Mutating an antibody Fv against a pilus biosynthesis protein Q domain

The target is a Burkholderiaceae protein containing a toxin co-regulated pilus biosynthesis protein Q C-terminal domain, and the sequence used may be just one domain of it.

Target sequence: MATRVTSHKTDAPDPQSSADTAVSFALVGGQSLETQLSGWAKQAGWAITWNTPDDWVVPHDYAYGTDFQSAVEKVFTQMAEDGADVRADIWKGNHSVVVDKAGVME

The site includes a loop from Val28 to Gln31, a loop from Val57 to Asp61 leading into the strand residue Tyr62, and a helical stretch from Val75 to the acidic pair Glu81 and Asp82.

Starting antibody Fv: VH: QVQLQQSGPRLVRPSQTLSLTCAISGDSVSTRNRLWSWIRQSPSRGLEWLGRTGYSTRWFNDYAVSVKSRITVNPDTSRNQFTLQLNSVTPEDTALYYCARETRRGGSFYLYFDYWGQGTLVTVSS VL: QSALTQPASVSGSPGQSITISCTGTSSGVGPLDSVSWYQQHPDKAPKVLLYEVSKRPSGVSSRFSGSKSGNTASLTISGLQAEDQADYHCSSAGFFGPSVFGGGTKLTVL

Predicted starting complex, target first:
């Protein structure tokens, strides 16, 4: 469970556009997780690739903070703790998140 | 003081629809950060969560897989209540039915059931 | 069986401390950090005792405490009283999953 979130680092320098904004990343109850995380990514200048047919209805509002990477890590850590069949690979240098089923080889 | 008061028929014939109502006082069915659930209890299966409704920017539902094809939970803001409809019942649906409020406290992430209705024993029998 | 396993019954004498366990199986168990505990007297609705393992809502006696270790959450009742005789249920809920209840534990005060 704790290994379903993998953060990858590249050696290439990259602008940290999300670090320059005062954006709060929050989930709204009753709406699709995929749709909301895609919105977070657009606001932060990141790309997200959703490679699973699964999606989740968020059960209530919850604020995850102002840092996109930390917010995504918290969401997927919580999903893994809840037994959801999902994992996320976070590529900091490319500002990219790839979401797959948990059983997919890295 | 939050109170949940249940009402509805106690005897339902097989293949019919089980309908129960939960009236809320001391809170609103449309309050954000509240979810409104139905839970049932039987000697063979213990407590079993069935489904819930909640409001954020819109109304939404979440249902247990075991009953998803047969269940509807509806809010009624004008009467400040929510209802359970369970279609096509069989004797296995005989149980003590509870409504309950789900909430979270002080920035907590996980919900729990802080107020429960008094319970309604529903018998499904010919 | 439910994904949360509780002993069917426990007993204790007035004044003792007793512990009721709630053990998740290796598969399909929600997070133990979400565990809540409910007391149910005969013919009464359940009443919440603890949420998030060890947090007490206002009005719940400090005789009720909770903990977790490994894959087990525990409810401890200290200074056992006759009125504590009831059924006790654990529940685990995830943010993205349904609530799951343990099978319940009947506490008898001797």

Numbering is sequential along each chain. Antibody residues are marked VH or VL, and unmarked residues are the target's. The parent sequence is always the best design so far. However plausible they look, all structures and binding effects here are computed, not measured.

1. VL G30D replaces a CDR-L1 glycine that only grazes Glu81. Assuming the antibody acquires it, the complex is predicted to be less stable. No reliable pose emerges, but an added carboxylate may be repelled by Glu81 and Asp82.

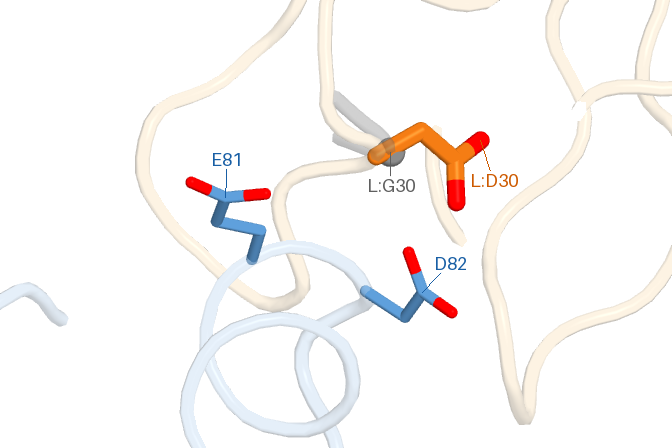
VL G30D overlaid on the parent pose near Glu81 and Asp82, with the old residue gray, the new one orange and target residues blue. Only one of the repeated predictions is pictured each time, with dashes for its possible hydrogen bonds; the text goes by what most predictions agree on, which may be fewer bonds.

2. VH L35W enlarges a CDR-H1 leucine that lightly touches Pro59. The computed verdict is an impaired binder. Its placement is uncertain, though the indole may be too bulky to fit beside this loop.

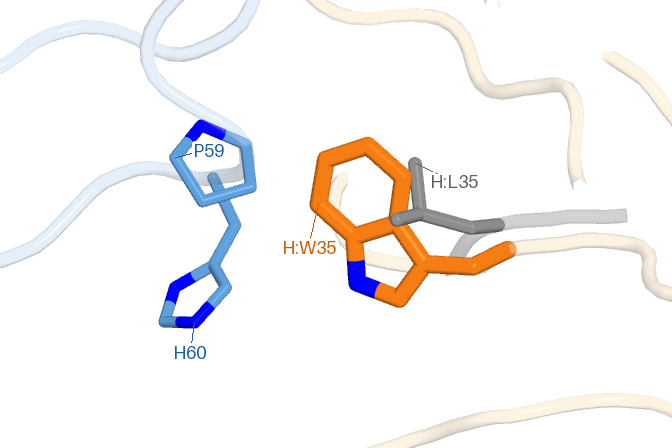
VH L35W near Pro59 and His60.

3. VH F60M changes a CDR-H2 phenylalanine resting against Gly29, Gly30 and Pro59. If the antibody takes it on, engagement is expected to suffer. The mutant has no dependable pose. A flat ring probably covers the exposed glycine backbone better than a flexible chain does.

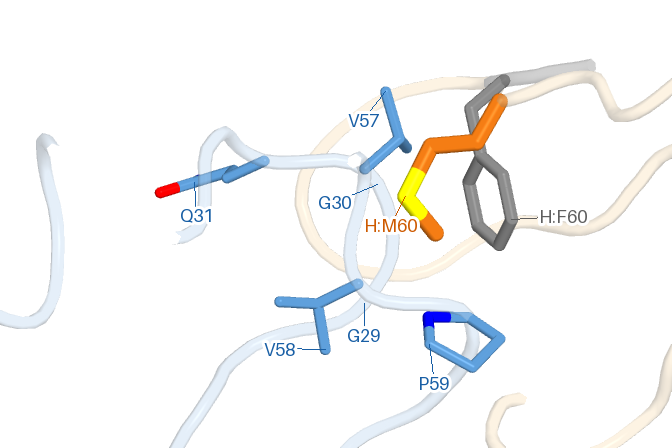
VH F60M overlaid on the parent pose near Gly29, Gly30 and Pro59.

4. VH N33K replaces a CDR-H1 asparagine that brushes Asp61. Its predicted effect is to leave binding as it is, so the parent sequence stays. The lysine finds no lasting partner, which may explain why its charge adds nothing, although VL Phe96 gains contact with Pro59.

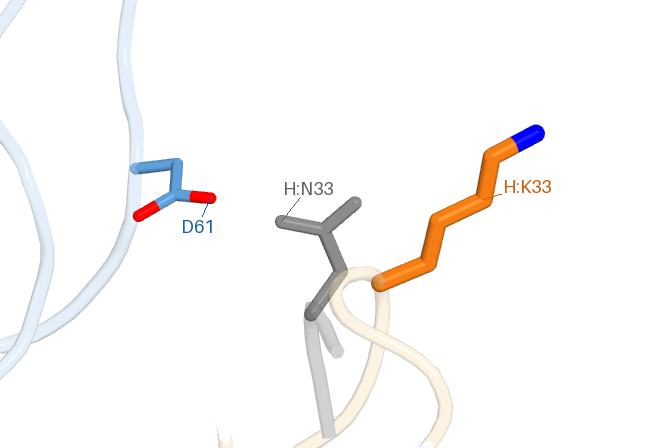
VH N33K near Asp61.

5. VH S56G removes a CDR-H2 serine that lies against Gly29 and hydrogen-bonds to Asp61. The mutant matches the parent sequence in predicted binding and is not kept. Glycine loses that bond, but VH Thr57 gains a backbone bond with Gly29 and VH Phe60 reaches Val57, perhaps compensating.

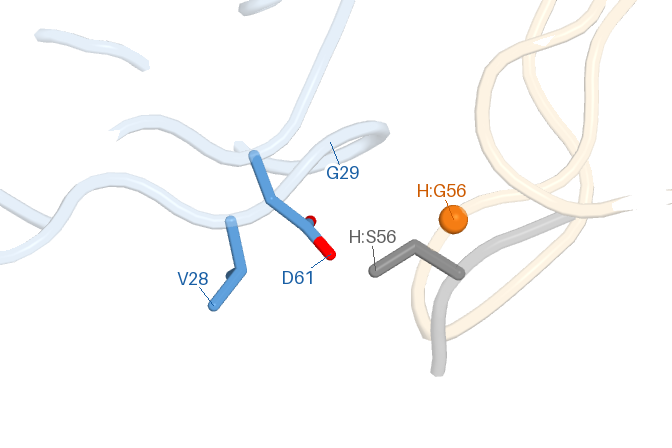
VH S56G near Val28, Gly29 and Asp61.

6. VH L35V comes with VL G94Y/F95W in CDR-L3. VH Leu35 skims Pro59 and VL Gly94 skims Asp82, while VL Phe95 contacts Val58, Pro59, His60 and Tyr62 and bonds to Asp82 through its backbone. With these mutations, the modelled complex is far less stable. No trustworthy pose results. Two enlarged neighbors may crowd the interface, but no mutation can be singled out.

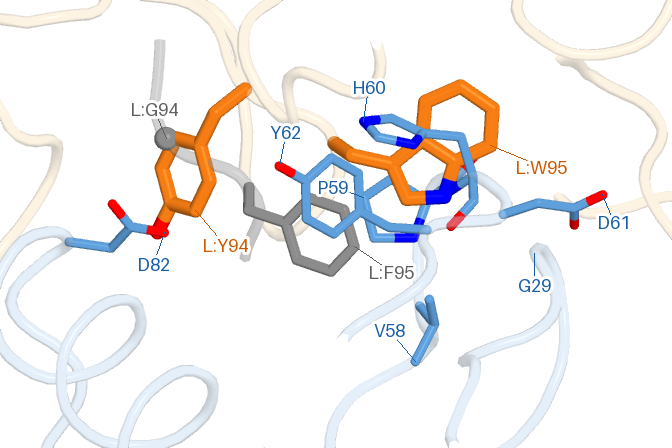
VL G94Y/F95W overlaid on the parent pose near Val58 to Tyr62 and Asp82.

7. VH R32G/F109Y accompanies VL F95E. VH Arg32 forms a salt bridge with Asp61, VH Phe109 leans on Tyr62 and Gln78, and VL Phe95 covers the Pro59 loop. The predicted verdict is a weaker binder. Without a reliable pose, the lost salt bridge and the new acid near Asp82 are only possible causes.

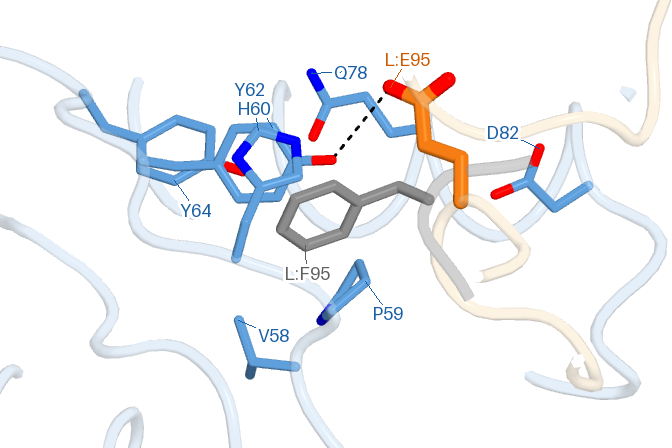
VL F95E near Pro59, His60, Tyr62 and Asp82.

8. VH R104T/F109P alters CDR-H3, where the arginine lies against His60 and hydrogen-bonds to it and to the Asp61 backbone, and the phenylalanine contacts Tyr62 and Gln78. Engagement is expected to be preserved, and the parent sequence stands. Threonine hardly reaches His60, while proline meets Tyr62 and makes a backbone bond to His60. Neither large side chain appears essential.

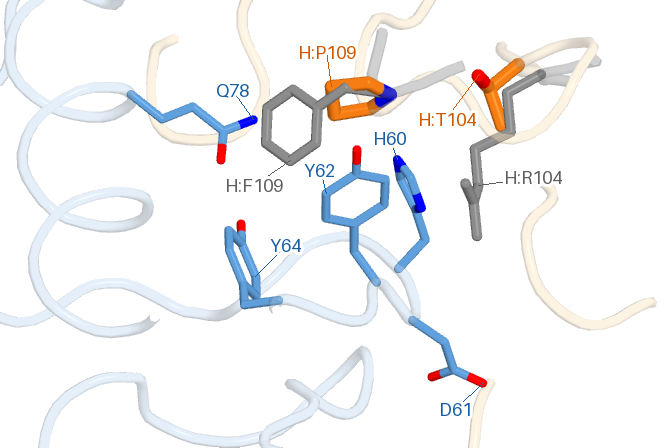
VH R104T/F109P near His60, Asp61, Tyr62 and Gln78.

9. VL P31R replaces a CDR-L1 proline that sits against Glu81. Its predicted effect is to strengthen binding, and the mutant becomes the parent sequence. Arginine contacts Glu81 and Asp82 and hydrogen-bonds to the Asp82 backbone, while VL Phe96 gains a backbone bond to the target's Trp56. A positive charge probably suits this acidic helix end.

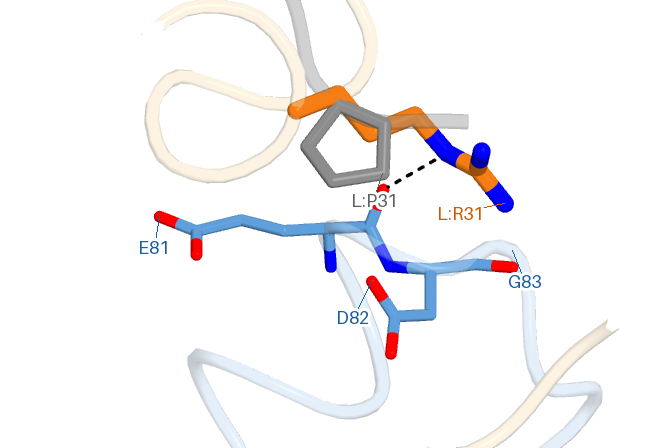
VL P31R near Glu81, Asp82 and Gly83.

10. VH F109P joins VL D33S/G97R. VH Phe109 contacts Tyr62 and Gln78, with a backbone bond to His60; VL Asp33 has no steady partner, and VL Gly97 grazes Asp82. The mutant is predicted to outbind the parent sequence, and all three mutations carry forward. Proline retains His60 and Tyr62, serine skims the acidic pair, and VL Arg97 rests on and hydrogen-bonds to Asp82, which VL Arg31 releases. VH Gly107 and VH Tyr110 gain bonds to Tyr62 and Glu81, respectively. Better charge matching may contribute, though the individual effects are not separated.

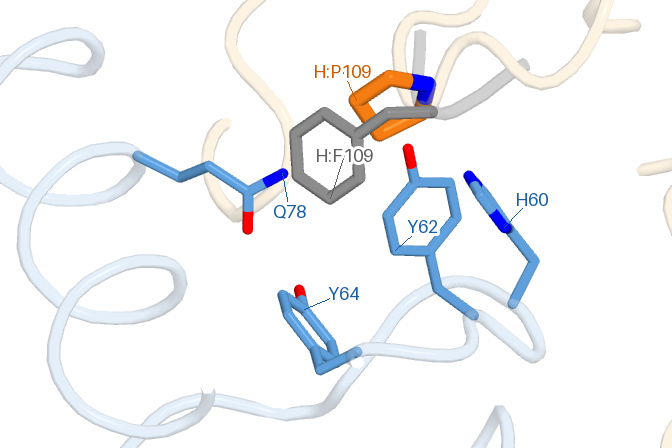
VH F109P near His60, Tyr62, Tyr64 and Gln78.

11. VL F95A removes a ring now touching Pro59, His60, Tyr62 and Gln78. Once the antibody acquires it, the complex is predicted to be more stable, and the mutation is kept. Alanine retains Gln78 and the backbone bond to Asp82. VL Phe96 trades Leu33 and Trp56 for Val58 and Gln78, and VL Arg31 regains Asp82. A small residue may let its neighbors settle better.

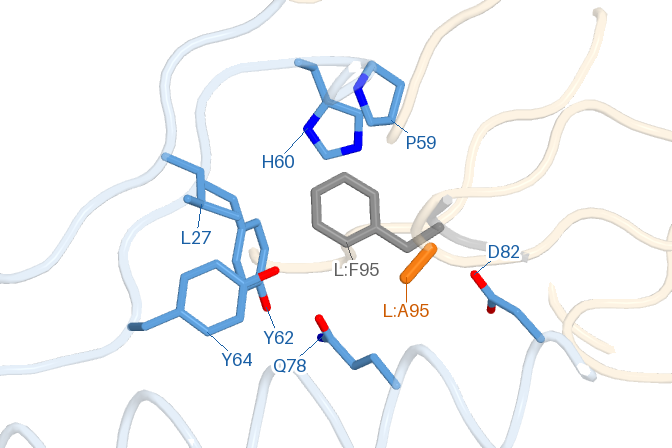
VL F95A near Pro59, His60, Tyr62, Gln78 and Asp82.

12. VH F60Q/N61M/R104N changes the ring over Gly29 and Gly30, an asparagine grazing Val57, and the arginine holding His60 and Asp61. The computed verdict is a greatly impaired binder. The pose shifts: glutamine touches Gly30 and bonds to the Pro59 backbone, methionine finds no steady partner, and the new asparagine only brushes His60. Some VL contacts also disappear. Losing the ring is a plausible cause, given mutant 3.

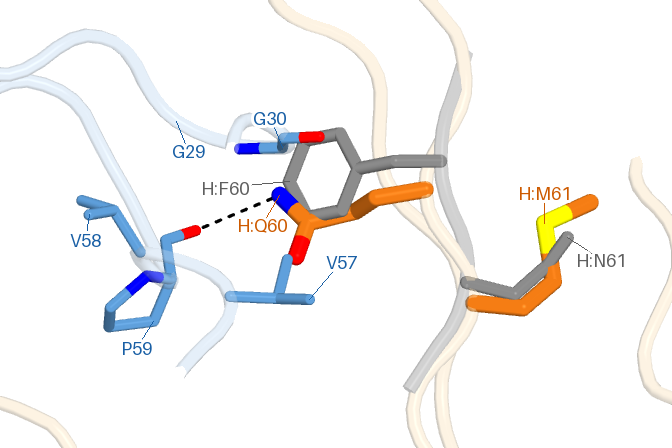
VH F60Q/N61M near Gly29, Gly30, Val57 and Pro59.

13. VH R104W alone replaces the arginine bonded to His60 and the Asp61 backbone. Engagement is expected to hold level, so the parent sequence remains. Tryptophan lies against His60 and Tyr62, VH Ser108 gains a backbone bond to Tyr62, and VL Phe96 loses Val58. Gains and losses seem to balance.

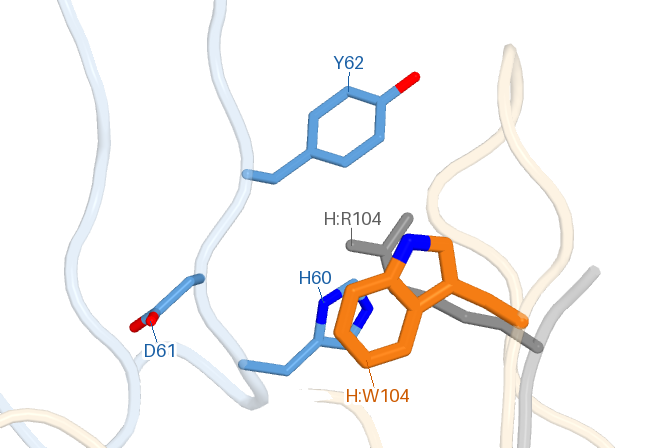
VH R104W near His60, Asp61 and Tyr62.

14. VH R104Q with VL A95H changes that same arginine and the alanine beside Gln78 and Asp82. The predicted effect is weaker binding. Glutamine keeps His60 but loses Asp61. Histidine adds contact with Glu81 and a bond to Asp82, yet VL Phe96 loses Gln78 and VL Arg97 loses a backbone bond to Asp82. Histidine may be displacing its neighbors, though it is not tested alone.

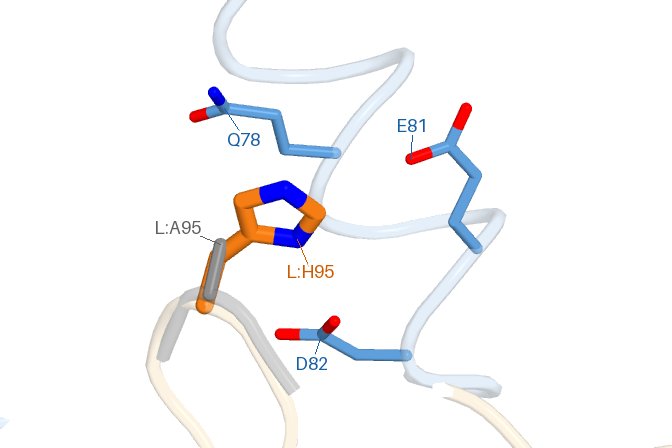
VL A95H near Gln78, Glu81 and Asp82.

15. VH F60T swaps the ring on Gly29 and Gly30 for a short, branched side chain. The mutant falls far below the parent sequence in predicted binding. Threonine reaches only Gly30, and CDR-L1 loses contacts with Glu81, Asp82 and Gly83. The ring may therefore help position the whole Fv.

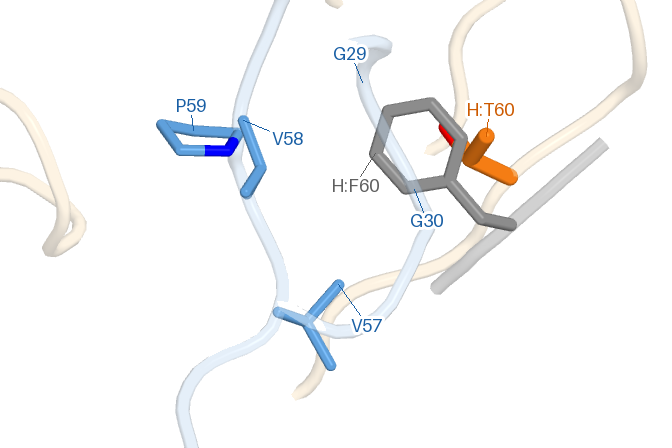
VH F60T near Gly29, Gly30 and Pro59.

16. VH R104T with VL G28D replaces the arginine at His60 and Asp61 and a CDR-L1 glycine sharing a backbone bond with Gly83. With both, the modelled complex is more stable, and this mutant becomes the parent sequence. Threonine only skims His60, and aspartate skims Asp82 and Gly83. VL Arg31 gains a backbone-to-backbone bond with Glu81 but loses other contacts from Ala80 to Asp82. These contacts do not explain the gain.

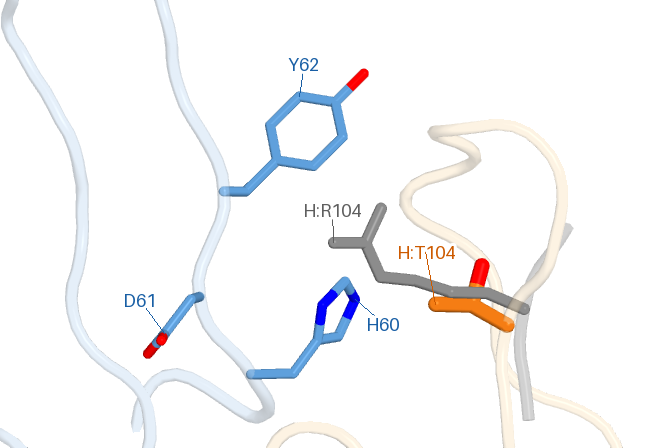
VH R104T near His60, Asp61 and Tyr62.

17. VL A95L/S99A changes the alanine at Gln78 and Asp82 and a CDR-L3 serine with no lasting target contact. The predicted verdict is a poorer binder. Leucine keeps the old contacts, VL Ala99 has none, and VH gains contacts with Pro59 and Asp82. However, VL Phe96 loses Gln78, and both it and VL Arg97 lose backbone bonds to Asp82. As in mutant 14, added bulk may disturb the loop.

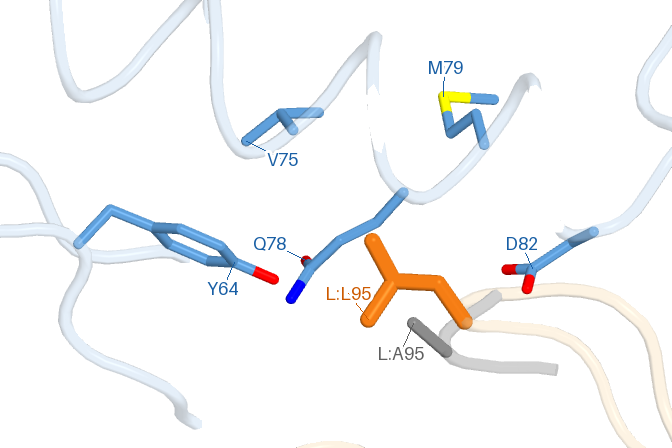
VL A95L near Val75, Gln78, Met79 and Asp82.

The best design is mutant 16, carrying VH R104T/F109P and VL G28D/P31R/D33S/F95A/G97R. It is predicted to bind far better than the start, and its interface is modelled with confidence.

Final sequence: VH: QVQLQQSGPRLVRPSQTLSLTCAISGDSVSTRNRLWSWIRQSPSRGLEWLGRTGYSTRWFNDYAVSVKSRITVNPDTSRNQFTLQLNSVTPEDTALYYCARETTRGGSPYLYFDYWGQGTLVTVSS VL: QSALTQPASVSGSPGQSITISCTGTSSDVGRLSSVSWYQQHPDKAPKVLLYEVSKRPSGVSSRFSGSKSGNTASLTISGLQAEDQADYHCSSAGAFRPSVFGGGTKLTVL

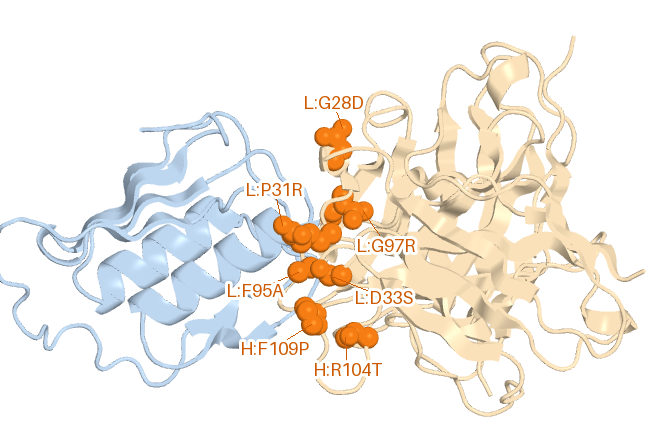
The final complex, with the target pale blue, the antibody pale orange and side chains that differ from the start as orange spheres.

At the target's acidic helix end, the predictions favor arginine at VL 31, supported by a single mutation, and at VL 97, supported only in combination. They favor a small residue at VL 95, beside a VL Phe96 that lies against Leu27, Val75, Gln78 and Met79. Over Gly29 and Gly30, they prefer the flat ring of VH Phe60 to every replacement tried. From His60 to Tyr62, the best model uses the VH Arg32 salt bridge, packing by VH Pro109 and VH Leu111, and CDR-H3 backbone bonds, while VH 104 tolerates quite different side chains. The predictions argue against losing the ring at VH 60, placing tryptophan at VH 35 or aspartate at VL 30, and adding bulk at VL 95, even when the larger residue makes more contacts of its own.